User: The target is an anti-sigma factor antagonist from Janibacter, and the binder is a nanobody directed at a mostly helical patch on it.

Target sequence: MALTISTSNSNGAVVVHCTGEIDVSTASQLRDAVQQVILGGSRSVAIDMTGVSFMDSTGLGVVVGRLKTLRREGGTLTIAATAERVRRVFEITGLDKVFVLYRDPADAARAAAETTG

Starting nanobody: QWQLVESGGGLVQAGGSLRLSCTASGFGPSIFYIGWYRQTAGNEREWVAFIIENGNDYYADSVKGRFTISRDNAKNTVYLQMNSLKPEDTAVYYCAAGDFDNDIVTMYWGQGTPVTVSS

What is the site like?

Advisor: The target presents nonpolar side chains, including Leu60, Val64, Leu95 and Val98, alongside the positively charged Arg66, Lys68, Arg71 and Lys97. Numbering runs sequentially along each chain, with no antibody scheme. Every structure and binding outcome here is computed rather than measured.

User: Would changing the binder's tyrosine 58 to glycine count as affinity maturation?

Advisor: No, predicted affinity stays flat. In CDR2, Tyr58 rests against target Lys97 and Val98, whereas glycine only grazes Lys97. Binder Tyr33, Trp47 and Phe50 gain contacts, perhaps compensating, while Glu53 loses target Lys68 and Asp61 loses its salt bridge to target Lys97. The starting design is kept.

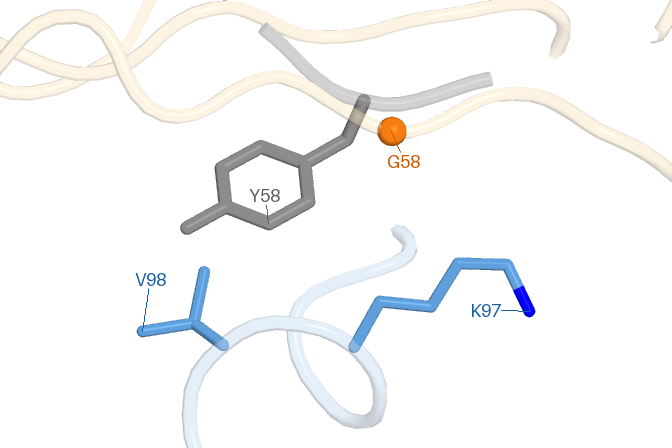
Tyrosine 58 to glycine, with the old side chain gray, the new residue orange, and target Lys97 and Val98 blue. Dashes in these pictures mark polar contacts in a single prediction; only those that persist from model to model count as bonds in the text.

User: Does the valine 105 to tyrosine variant outperform the starting design?

Advisor: No, it is predicted to underperform. Val105 in CDR3 lightly brushes target Ser57, Leu60 and Gly61. With tyrosine, the binder cannot be placed reliably, so crowding by the large ring is only a possible cause.

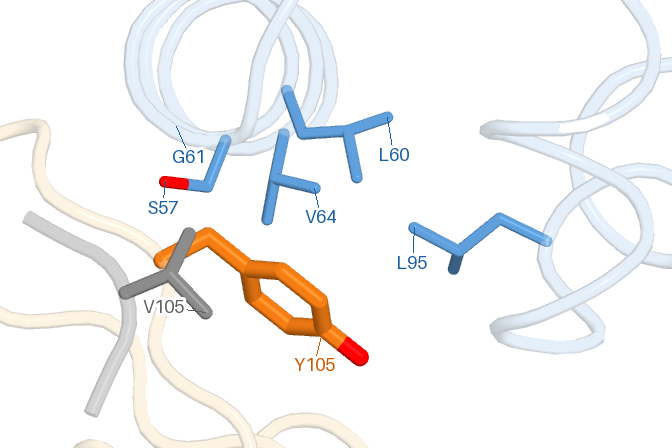
Valine 105 to tyrosine, near target Ser57, Leu60 and Gly61.

User: Does glutamate 53 to aspartate make a better binder?

Advisor: Yes, a far better one in the predictions. Glu53 in CDR2 lies against target Lys68, while Asp53 forms a salt bridge with target Arg71. The shorter side chain probably positions the same negative charge better for pairing. This variant becomes the best design so far.

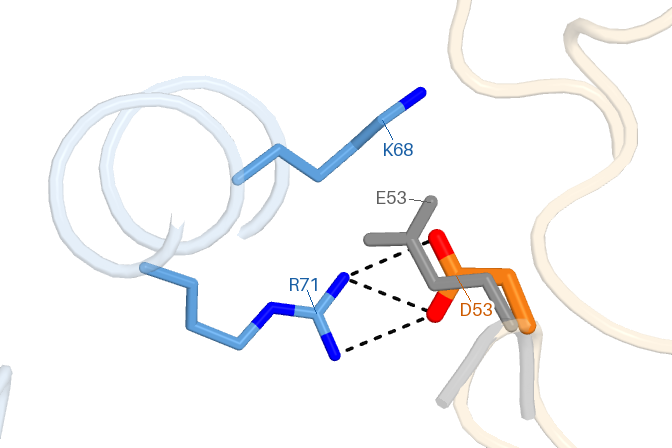
Glutamate 53 to aspartate, with target Lys68 and Arg71.

User: Is binding stronger or weaker with phenylalanine 100 to valine?

Advisor: Much weaker, as modelled. Phe100 in CDR3 touches target Leu60, Val64 and Leu95, and the valine variant yields no dependable complex. In this design, a smaller side chain may leave that nonpolar patch poorly covered.

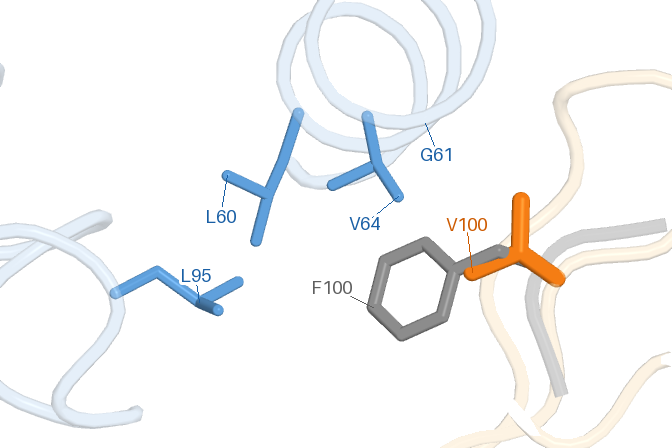
Phenylalanine 100 to valine, beside target Leu60, Val64 and Leu95.

User: Would valine 105 to leucine mature affinity?

Advisor: No, it sharply erodes predicted affinity. Either residue contacts target Leu60, but binder Phe100 gives up target Leu95 and picks up Gly65 and Lys68. Losing that nonpolar contact may outweigh a new salt bridge between binder Glu44 and target Arg88.

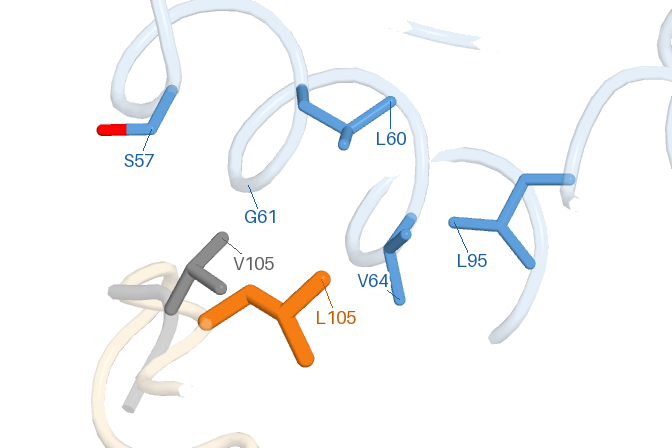
Valine 105 to leucine, near target Leu60, Val64 and Leu95.

User: Does tyrosine 33 to valine outperform the best design so far?

Advisor: No, it is expected to underperform badly. Tyr33 in CDR1 hydrogen-bonds to the backbone of target Thr93 and leans on Leu95. Valine has neither the hydroxyl nor the reach, which may be why no convincing binding arrangement emerges.

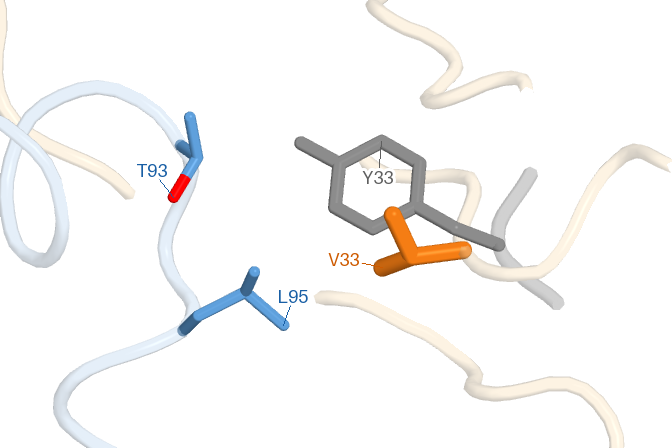
Tyrosine 33 to valine, with target Thr93 and Leu95.

User: Is the phenylalanine 50 to tryptophan variant a better binder?

Advisor: No, it is predicted to be far poorer. Phe50 in CDR2 sits against target Gly94, Leu95 and Val98. Tryptophan may be too bulky so close to the target's backbone, though the variant's placement is too uncertain to show this.

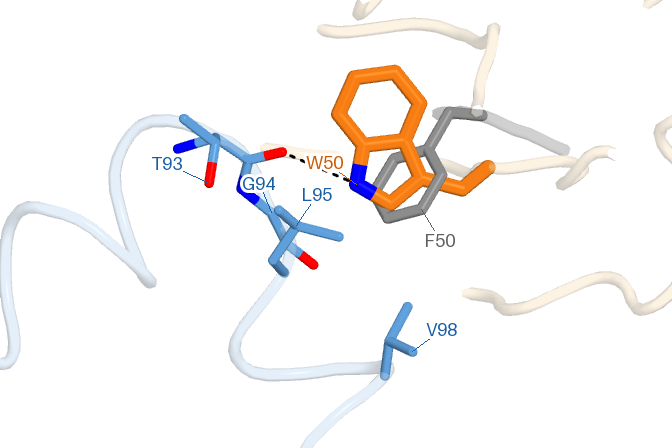
Phenylalanine 50 to tryptophan, beside target Gly94, Leu95 and Val98.

User: Which word fits tyrosine 58 to aspartate, stronger or weaker?

Advisor: Weaker, by a wide computed margin. Aspartate removes the ring that meets target Lys97 and Val98, and no reliable complex results. A nearby lysine evidently does not guarantee that an acidic residue helps.

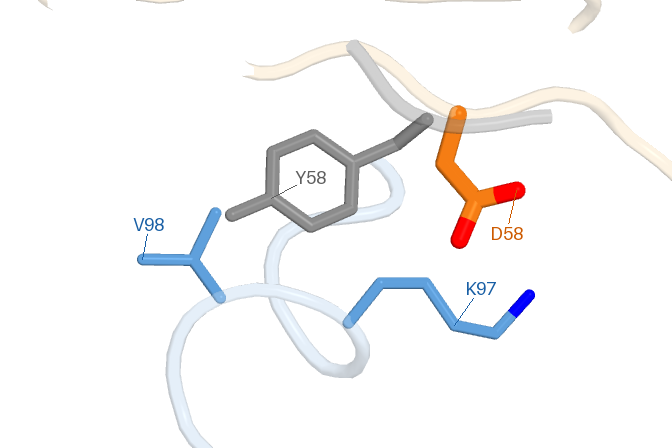
Tyrosine 58 to aspartate, with target Lys97 and Val98.

User: Is tyrosine 58 to serine an affinity-maturing substitution?

Advisor: No, predicted affinity falls steeply, and the binder has no well-defined position. Lost packing against target Lys97 and Val98 cannot be the whole explanation, since glycine also removes the ring and is tolerated.

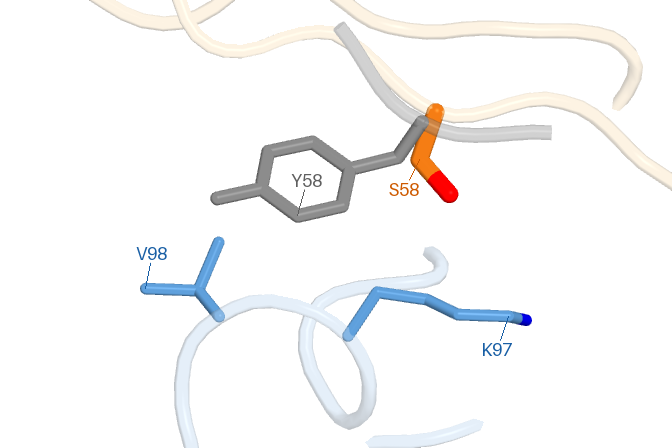
Tyrosine 58 to serine, with target Lys97 and Val98.

User: Does tyrosine 58 to tryptophan beat the best design so far?

Advisor: No, its predicted binding falls far behind. Tryptophan offers target Lys97 and Val98 a larger ring than tyrosine does, yet gives no trustworthy complex. Being aromatic seems insufficient here.

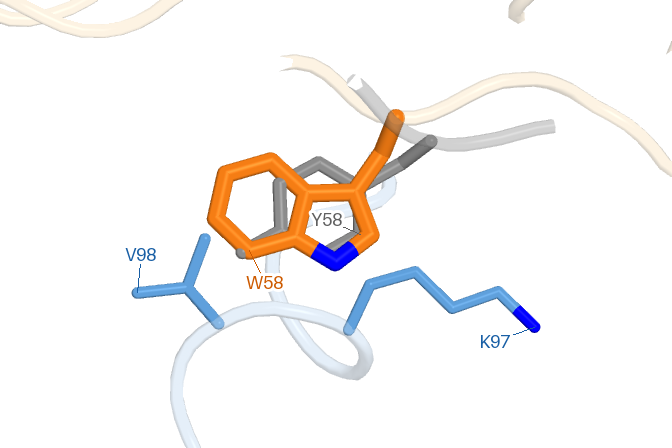
Tyrosine 58 to tryptophan, with target Lys97 and Val98.

User: Is the binder better with aspartate 53 to glutamine?

Advisor: No, it is modelled as much poorer, with no settled placement. Glutamine is longer and neutral, so it cannot keep the salt bridge to target Arg71. Taken with the glutamate result, this suggests that both charge and length matter.

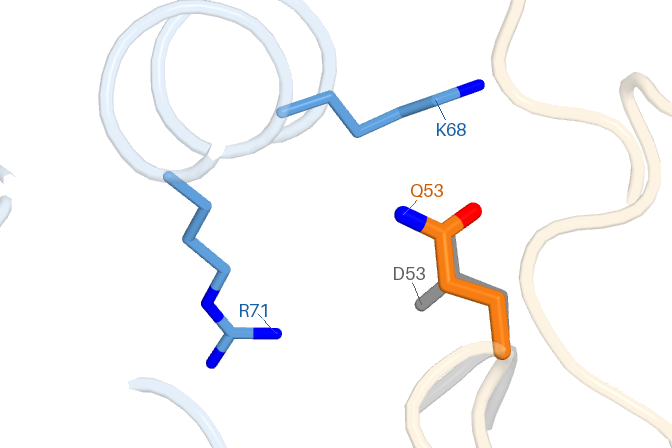
Aspartate 53 to glutamine, near target Lys68 and Arg71.

User: Does glycine 98 to methionine make binding stronger or weaker?

Advisor: Stronger, by prediction. Gly98 in CDR3 has no consistent target contact, while methionine's flexible, nonpolar chain reaches target Thr93 and Leu95, plausibly filling a gap. Target Leu95 also gains binder Phe32 and loses Phe100. Binder Tyr37 adds a hydrogen bond to the backbone of target Ile92, and binder Glu44 a salt bridge to target Arg88. Met98 joins Asp53 in the best design so far.

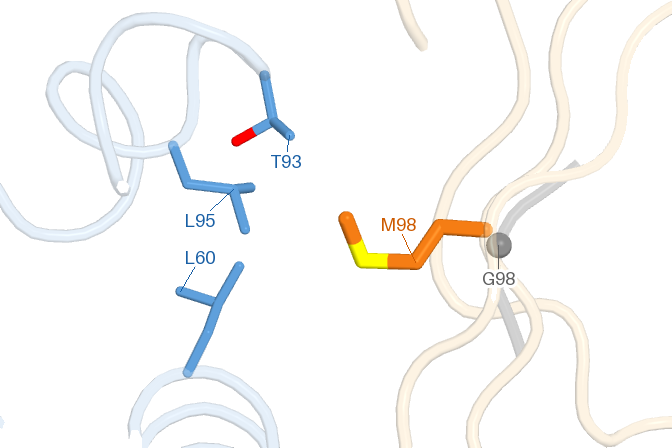
Glycine 98 to methionine, with target Leu60, Thr93 and Leu95.

User: Would phenylalanine 32 to histidine mature affinity?

Advisor: No, it greatly reduces expected affinity. Phe32 in CDR1 nestles among target Val64, Leu67, Lys68 and Leu95. The smaller, more polar histidine probably suits these greasy surroundings poorly, although its contacts cannot be assigned with confidence.

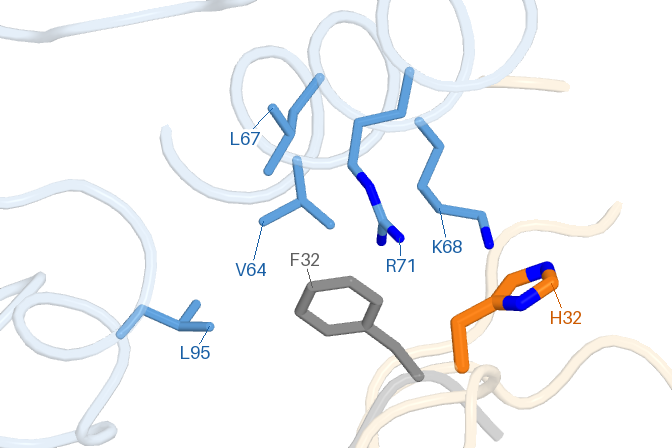
Phenylalanine 32 to histidine, among target Val64, Leu67, Lys68 and Leu95.

User: Does methionine 98 to threonine outperform the best design so far?

Advisor: No, it underperforms heavily in the predictions, and how it would dock is unclear. Short, branched and polar, threonine likely cannot reproduce methionine's reach to target Thr93 and Leu95.

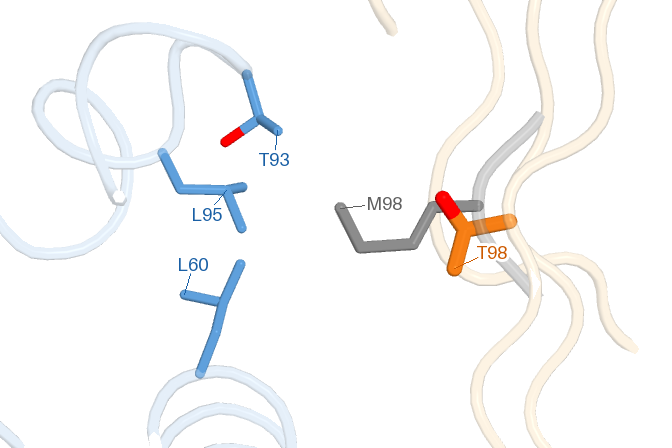
Methionine 98 to threonine, overlaid on the earlier design's pose, with target Leu60, Thr93 and Leu95.

User: With Met98 present, does tyrosine 58 to tryptophan give a better binder?

Advisor: No, it is again predicted to be far poorer. This time tryptophan keeps tyrosine's contacts with target Lys97 and Val98, while binder Asp103 loses touch with target Val62. That small difference does not explain so large a drop.

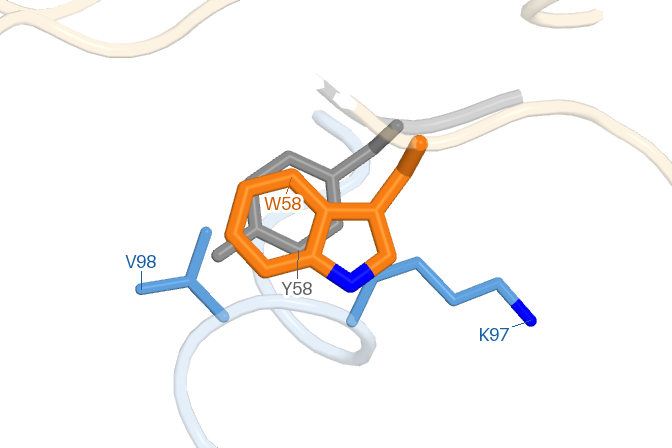
Tyrosine 58 to tryptophan, beside target Lys97 and Val98.

User: Is binding stronger or weaker after aspartate 103 to histidine?

Advisor: Weaker, as computed. Asp103 in CDR3 touches target Val62 and forms a salt bridge with Arg66, whereas histidine rests on target Arg31. The lost charge pair is a likely cause. Binder Phe100 gains target Gly61, but binder Tyr33 loses its packing on target Thr93, and binder Tyr37 its hydrogen bond.

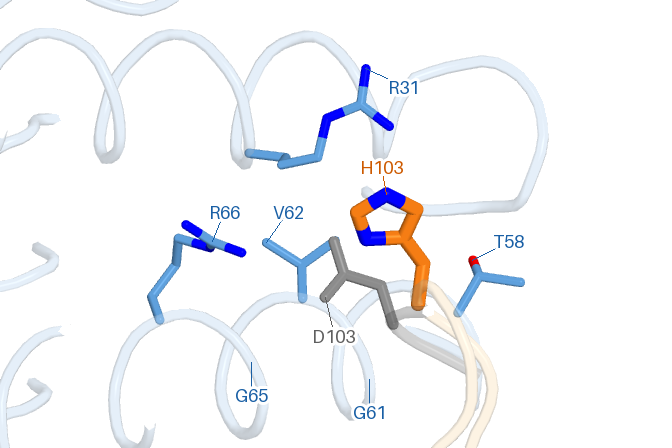
Aspartate 103 to histidine, near target Arg31, Val62 and Arg66.

User: Would valine 105 to leucine mature affinity alongside Met98?

Advisor: No, predicted affinity is about level. Both side chains contact target Leu60, Gly61 and Val64, and nothing changes elsewhere. The earlier penalty may vanish because target Leu95 no longer depends on binder Phe100 for cover. Val105 stays.

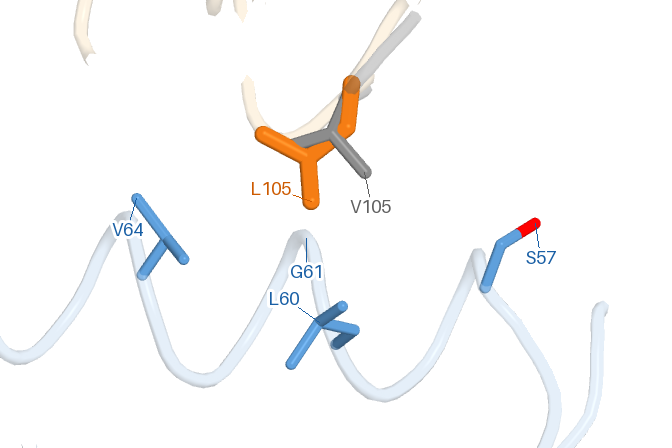
Valine 105 to leucine, with target Leu60, Gly61 and Val64.

User: Does phenylalanine 100 to valine, alongside Met98, outperform the best design so far?

Advisor: Yes, it is predicted to outperform it. Phe100 here lies against target Val64, Gly65 and Lys68, while valine touches Gly61 and Val64 and hydrogen-bonds through its own backbone to Lys68. Binder Asp103 also gains target Gly61. The binder gives up Tyr33's packing on target Thr93, Tyr37's hydrogen bond, and a salt bridge from Asp53 to target Lys68.

Only Met98 separates this from the earlier Val100 variant, so its cover of target Leu95 plausibly frees position 100 to be smaller. Val100 is kept.

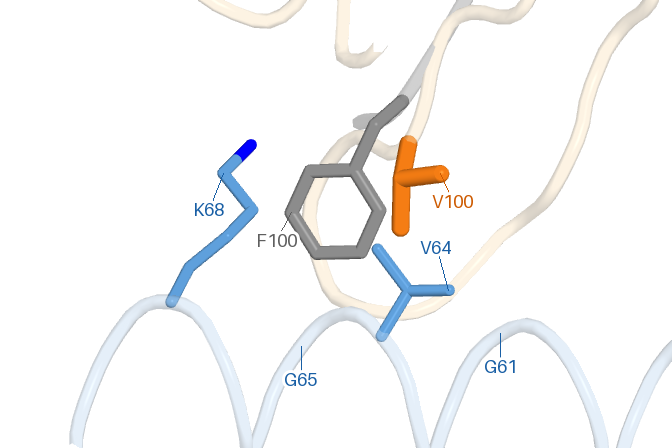
Phenylalanine 100 to valine, with target Gly61, Val64, Gly65 and Lys68.

User: Which design is best overall?

Advisor: The one combining glutamate 53 to aspartate, glycine 98 to methionine and phenylalanine 100 to valine. Its predicted binding is far better than the starting design's, and its interface is modelled with confidence.

Final sequence: QWQLVESGGGLVQAGGSLRLSCTASGFGPSIFYIGWYRQTAGNEREWVAFIIDNGNDYYADSVKGRFTISRDNAKNTVYLQMNSLKPEDTAVYYCAAMDVDNDIVTMYWGQGTPVTVSS

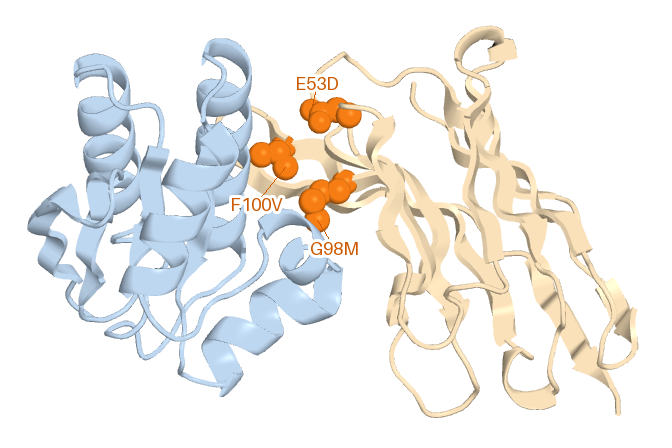
The whole final complex, with the target pale blue, the binder pale orange, and side chains that differ from the start as orange spheres.

User: What does this target want from a binder?

Advisor: The predictions favor nonpolar cover around target Val64, Leu95 and Val98, supplied by binder Phe32, Tyr33, Phe50 and Met98. Binder Tyr33 and framework Trp47 add hydrogen bonds to the target's backbone. Around that core, they favor short acidic side chains, with binder Asp53, Asp103 and the untested Asp61 pairing with target Arg71, Arg66 and Lys97, respectively.

Choices within CDR3 depend on one another. Valine is favored at binder position 100 with Met98, but phenylalanine with Gly98. Valine suits position 105 in both settings, while leucine is tolerated only with Met98. In CDR2, position 58 accepts tyrosine or, at least in the starting design, glycine, for reasons the contacts leave unclear.

The predictions argue against tryptophan at binder positions 50 and 58, serine or aspartate at 58, and tyrosine at 105. They also disfavor smaller or more polar replacements for Phe32, Tyr33 and Met98, and giving up the negative charge at 53 or 103.